# Substitutions in an antibody Fv against a Trypanosoma protein

The target was the putative divalent cation tolerance protein from Trypanosoma.

Target sequence: MFSVCYVTTPTSEVAREISRILVSSNKAACVNIVPSVTSVYRWEGQLCEEQECLMMIKTRTELLQEVIDSVKKNHPYSTPEVVSVPISSGSEEYLKWVEENTMPTSSNNNSGCSCR

Starting Fv, with heavy chain (HC) and light chain (LC) each numbered sequentially: VH: EVQLVESGGGLVQPGGSLRLSCAASGFNLKWHAMNWVRQAPGKGLEWVGEISSVLDGSTTHYAESVKGRFTISRDDSKNSLYLQMNSLKTEDTAVYYCARFENLGHRQNQKAYSLDPWGQGTTVTVSS VL: DIVMTQTPLSLSVTPGQPASISCKSSQSLLYSDGKNGLNWVLQKPGQSPQRLIYEASKRVSGVPDRFSGSGSGTDFTLKISRVEAEDVGVYYCMQTLSPPTFGQGTKLEIK

All structures and binding effects here were computed rather than measured, so however reasonable they look, they remain predictions.

## Trial 1: HC Arg107 to Tyr

In the starting design, the first reference, HC Arg107 of CDR-H3 lay against target Tyr41 and Glu50 and formed salt bridges with Glu52 and Glu81. With Tyr there, predicted affinity fell. No reliable pose emerged, but removing a positive charge from this acidic patch was the likely cost.

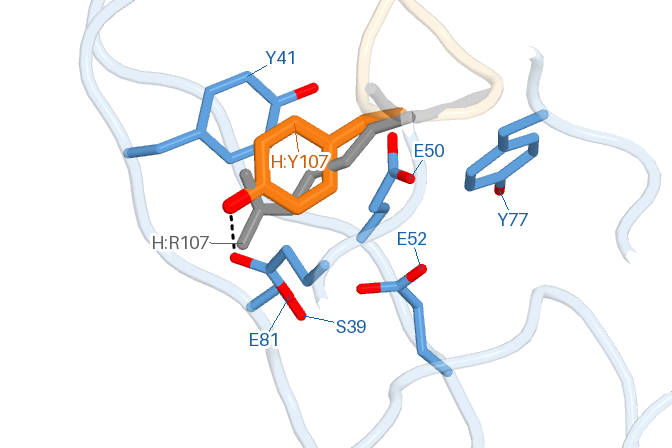
HC Arg107 (gray) to Tyr (orange), with target residues including Tyr41, Glu50, Glu52 and Glu81 in blue. The close-ups each come from a single predicted structure, whose polar contacts are dashed; some don't hold up in repeat predictions, and the text doesn't count them.

## Trial 2: HC Phe27 to Gln

HC Phe27, in CDR-H1, only grazed target Lys73. Substituting Gln lowered predicted affinity, despite a new hydrogen bond to the backbone of target Pro76. The contacts did not explain this; perhaps the ring had supported the loop's shape.

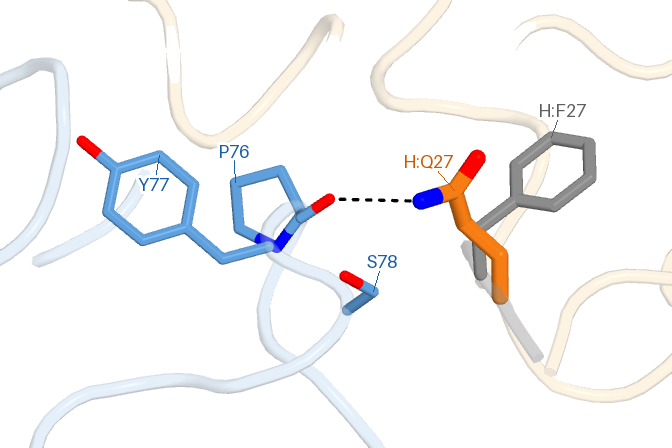
HC Phe27 to Gln near target Pro76, Tyr77 and Ser78, with the old binder overlaid on the new pose.

## Trial 3: LC Lys35 to Leu, LC Ser98 to Gly

LC Lys35, in CDR-L1, rested against target Glu44 in a salt bridge, while LC Ser98, in CDR-L3, made no consistent contact. Predicted affinity was essentially unchanged, and the starting design remained the reference. Leu still touched Glu44 and Gly stayed off the target, suggesting that this salt bridge was dispensable.

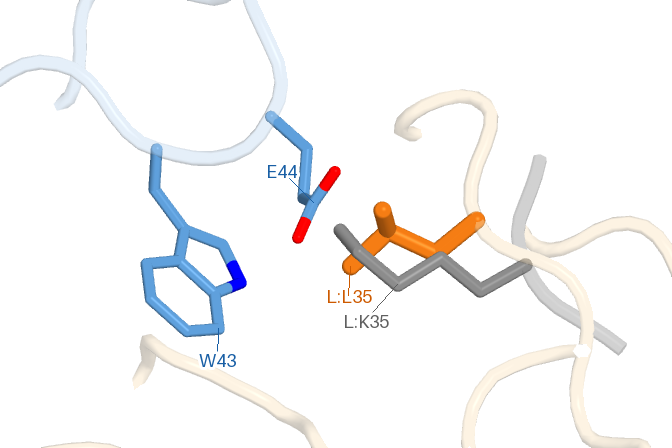
LC Lys35 to Leu beside target Trp43 and Glu44.

## Trial 4: HC Glu102 to Arg, HC Gln110 to Asn, LC Asp33 to Ser

In CDR-H3, HC Glu102 touched and hydrogen-bonded to target Ser78, and HC Gln110 lay on target Trp43. LC Asp33, in CDR-L1, had no regular partner. Predicted affinity rose, and this variant became the reference.

Arg kept the Ser78 hydrogen bond, Asn stayed on Trp43, and LC Ser33 remained unengaged, while HC Asn109 gained packing against target Glu50. Removing acids and adding a base may have suited this glutamate-rich surface, though no substitution could be credited alone.

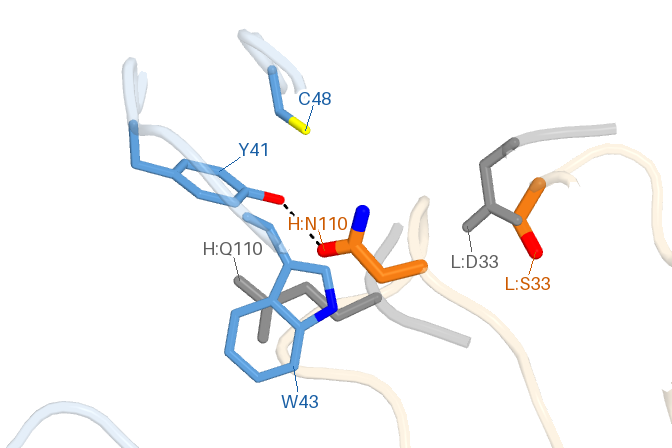
HC Gln110 to Asn and LC Asp33 to Ser, with target Tyr41, Trp43 and Cys48.

## Trial 5: HC Gln108 to Leu, LC Lys35 to Leu

HC Gln108, in CDR-H3, sat against target Pro10 and Tyr77, and LC Lys35 paired with target Glu44. The leucines together raised predicted affinity and were carried forward.

Each packed against its predecessor's partners. HC Arg107 gained a salt bridge to target Glu50, HC Asn110 reached target Tyr41, and the LC Ser32 backbone bonded to target Gln46. LC Glu55 no longer sat near the like-charged Glu44, although HC Asn28 lost a hydrogen bond to target Asn74 and HC Asn109 its packing on Glu50. Leu plausibly suited the Pro10 and Tyr77 rings, but its effect was not isolated.

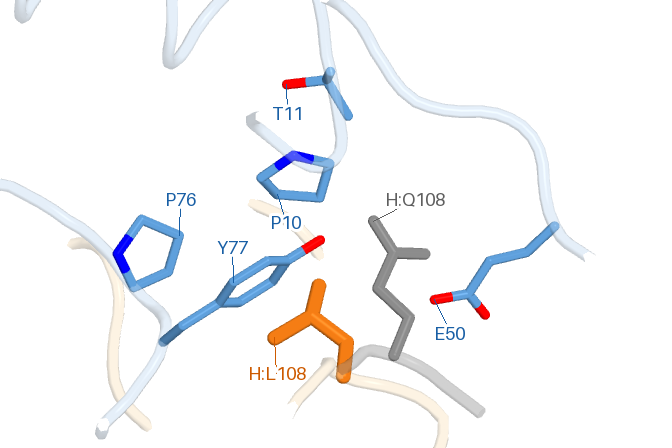
HC Gln108 to Leu with target Pro10, Thr11 and Tyr77.

## Trial 6: LC Ser33 to Leu

LC Ser33 now brushed target Glu44 and Gln46. Predicted affinity dropped with Leu, which was not kept. It scarcely reached Gln46, and both the LC Ser32 bond to that residue and the HC Asn110 packing on target Tyr41 disappeared. The extra bulk probably disturbed its neighbors while burying little surface.

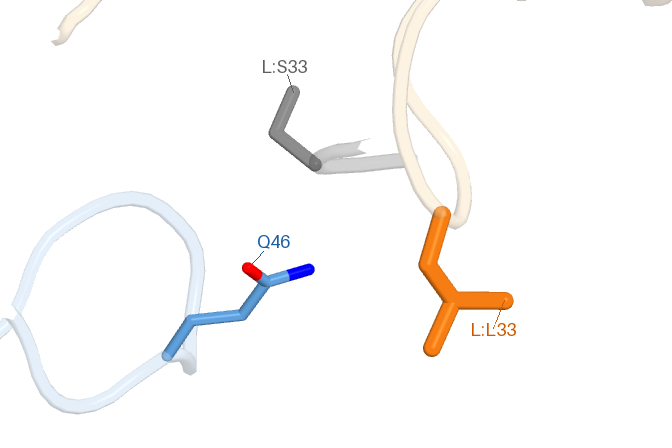
LC Ser33 to Leu near target Gln46, with the old binder overlaid on the new pose.

## Trial 7: HC Arg107 to Pro

In the reference, HC Arg107 paired with target Glu50, Glu52 and Glu81 and lay along Tyr41 and Tyr77. Pro sent predicted affinity sharply down. The complex could not be modelled with confidence, but Pro removed the charge and reach of Arg and may also have distorted CDR-H3.

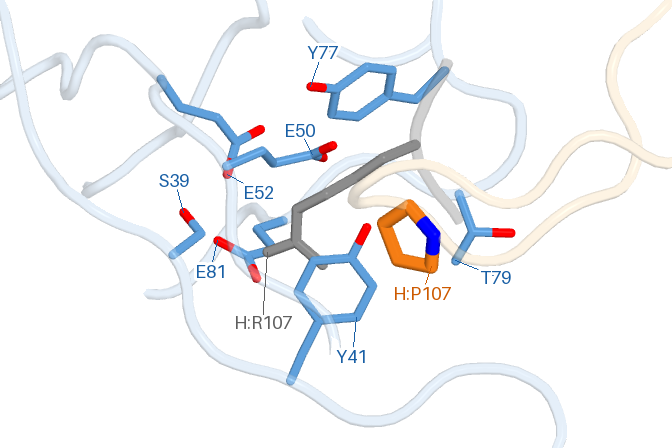
HC Arg107 to Pro, overlaid on the earlier pose, with target Tyr41, Glu50, Glu52 and Glu81.

## Trial 8: HC Asn28 to Phe

HC Asn28, in CDR-H1, hydrogen-bonded to target Glu17 and, backbone to backbone, to Lys73. Predicted affinity fell steeply with Phe. The ring found target Ile21 and Asn74, but those hydrogen bonds vanished and HC Trp31 lost its packing on target Glu13. Asn had apparently held the loop in register.

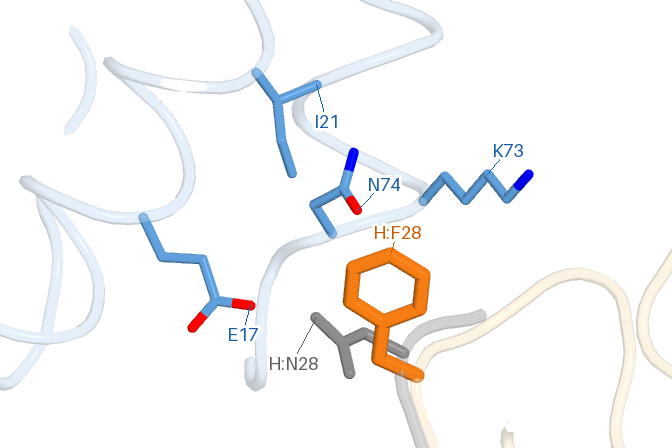
HC Asn28 to Phe with target Glu17, Ile21, Lys73 and Asn74.

## Trial 9: HC His106 to Leu

HC His106, in CDR-H3, leaned on target Trp43. With Leu, predicted affinity rose, giving a new reference. Leu touched the same residue, so the contacts alone did not explain the gain; a nonpolar side chain may simply have been cheaper to bury against the indole.

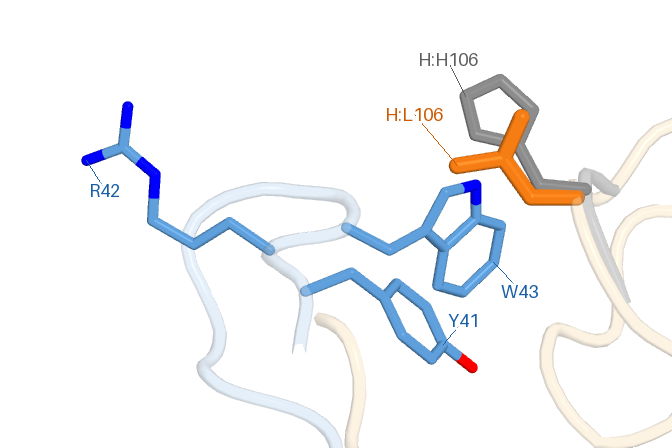
HC His106 to Leu beside target Tyr41, Arg42 and Trp43.

## Trial 10: HC Phe27 to Arg, HC Leu104 to Tyr, LC Ser33 to Arg

HC Phe27 grazed target Lys73, HC Leu104 of CDR-H3 grazed target Ser78, and LC Ser33 now rested on target Trp43. The combination brought a large fall in predicted affinity and was dropped.

The pose shifted: HC Arg27 bonded to the backbone of target His75, Pro76 and Tyr77, HC Tyr104 met Pro76, and LC Arg33 found no stable partner. Hydrogen bonds from HC Asn28 to target Glu17 and HC Arg102 to Ser78 were lost, as was HC Leu55 packing on target Val14. The new contacts seemingly displaced more valuable ones.

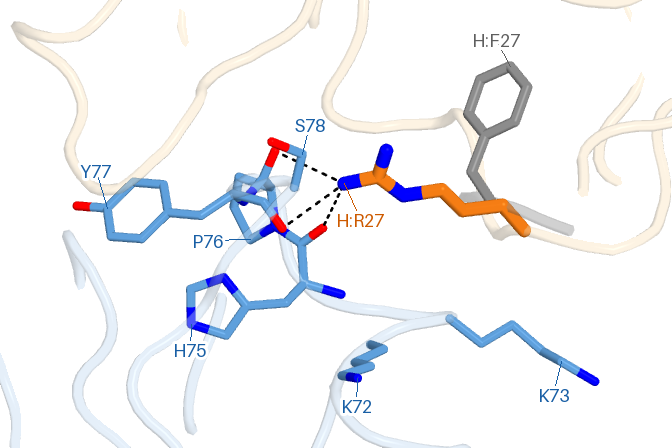
HC Phe27 to Arg with target Lys73, His75, Pro76 and Tyr77.

## Trial 11: HC Gly105 to Glu

HC Gly105, in CDR-H3, made only glancing contact with target Trp43 and Ser78. Glu cut predicted affinity severely. It merely skimmed Trp43, and although HC Lys30 gained packing on target Glu17, HC Asn28 lost its bond there. HC Arg102 also lost its bond to Ser78, and HC Arg107 its packing on target Glu50. The loop may have needed glycine's flexibility, or the acidic surface may have repelled the carboxylate.

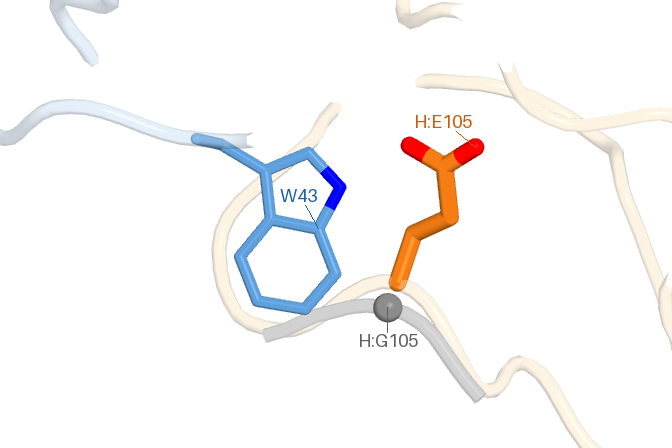
HC Gly105 to Glu near target Trp43.

## Trial 12: HC Trp31 to His, HC Asn110 to Trp, LC Lys58 to Asn

HC Trp31, in CDR-H1, covered target Glu13, Val14, Glu17 and Pro76 and bonded to the Asn74 backbone. HC Asn110 touched target Tyr41 and Trp43, hydrogen-bonding to the former, and LC Lys58 of CDR-L2 formed a salt bridge with target Glu44. Predicted affinity fell far below that of the reference. No dependable pose resulted, so lost packing, crowding and the missing charge all remained possible causes.

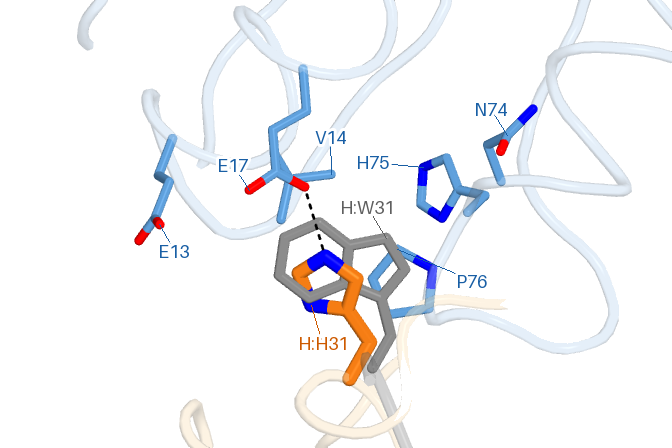
HC Trp31 to His with target Glu13, Val14, Glu17 and Pro76.

## Trial 13: HC Arg107 to Phe

HC Arg107 still engaged target Glu50, Glu52 and Glu81 and the adjacent tyrosines. When Phe replaced it, predicted affinity dropped heavily. The ring packed against target Ser39, Tyr41, Glu50 and Glu52, and HC Asn109 regained packing on Glu50, but the salt bridges were gone. Together with Tyr and Pro, this suggested that the site needed charge as well as bulk.

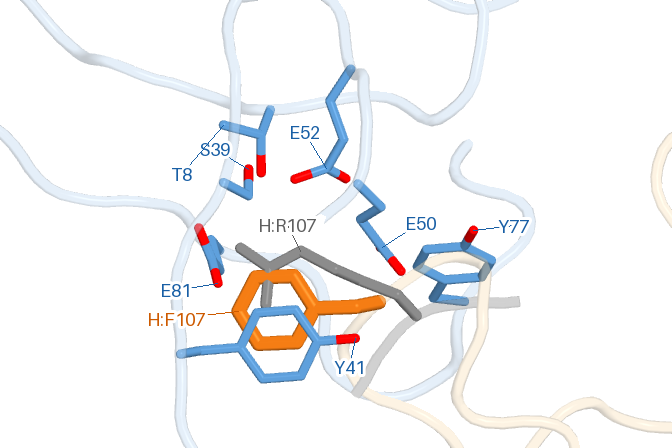
HC Arg107 to Phe among target Ser39, Tyr41, Glu50, Glu52 and Glu81.

## Trial 14: HC Arg102 to Tyr, LC Ser33 to Asn, LC Leu35 to Lys

HC Arg102 hydrogen-bonded to target Ser78, LC Ser33 touched target Trp43, and LC Leu35 spanned target Trp43 and Glu44. Predicted affinity fell, so the reference stood.

Tyr packed on Ser78 without the hydrogen bond, and the LC Asn33 backbone took over the bond to target Gln46 from LC Ser32. Lys restored its Glu44 salt bridge and bonded to that residue's backbone. The HC Leu104 and Gly105 backbones also bonded to Ser78, and HC Leu106 reached target Thr79. Losing the LC packing on Trp43, or Arg102 itself, may have outweighed these gains.

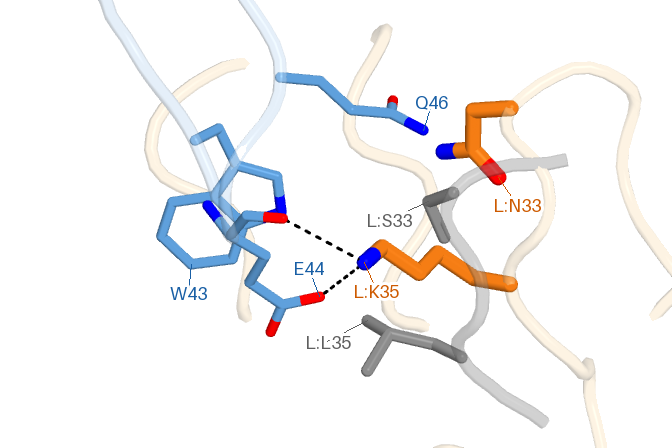
LC Leu35 to Lys and LC Ser33 to Asn, with target Trp43, Glu44 and Gln46.

## The final design

The best design was that of trial 9, with predicted affinity far above the start and a confidently modelled interface. It carried HC Glu102 to Arg, His106 to Leu, Gln108 to Leu and Gln110 to Asn, plus LC Asp33 to Ser and Lys35 to Leu.

Final sequence: VH: EVQLVESGGGLVQPGGSLRLSCAASGFNLKWHAMNWVRQAPGKGLEWVGEISSVLDGSTTHYAESVKGRFTISRDDSKNSLYLQMNSLKTEDTAVYYCARFRNLGLRLNNKAYSLDPWGQGTTVTVSS VL: DIVMTQTPLSLSVTPGQPASISCKSSQSLLYSSGLNGLNWVLQKPGQSPQRLIYEASKRVSGVPDRFSGSGSGTDFTLKISRVEAEDVGVYYCMQTLSPPTFGQGTKLEIK

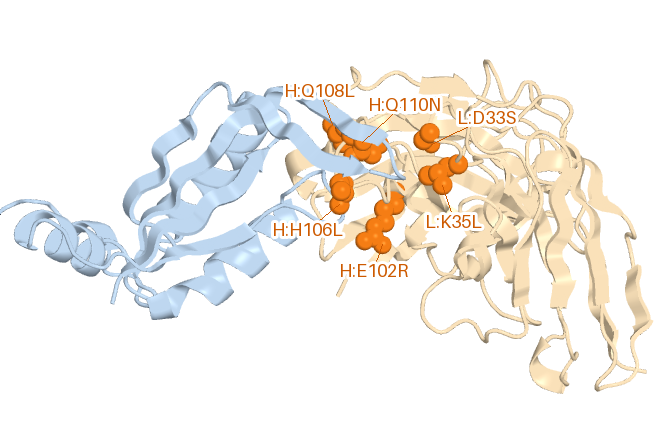
The final complex, with the target pale blue, the binder pale orange and the substituted side chains as orange spheres.

## What the predictions favored

The clearest preference was for a long, positive side chain, HC Arg107, among target Glu50, Glu52 and Glu81. Nearby, the predictions favored nonpolar packing, with HC Leu106 on target Trp43 and, as a pair, HC Leu108 on target Pro10 and Tyr77 and LC Leu35 on Trp43. Around target Glu17, the best model kept polar HC Asn28, basic HC Lys30 and aromatic HC Trp31. HC Arg102 and Asn110 supplied hydrogen bonds to target Ser78 and Tyr41, and LC Lys58 paired with target Glu44.

The predictions argued against neutral replacements for HC Arg107, an acid in place of HC Gly105, polar replacements for HC Phe27, and bulk at HC Asn28 or LC Ser33.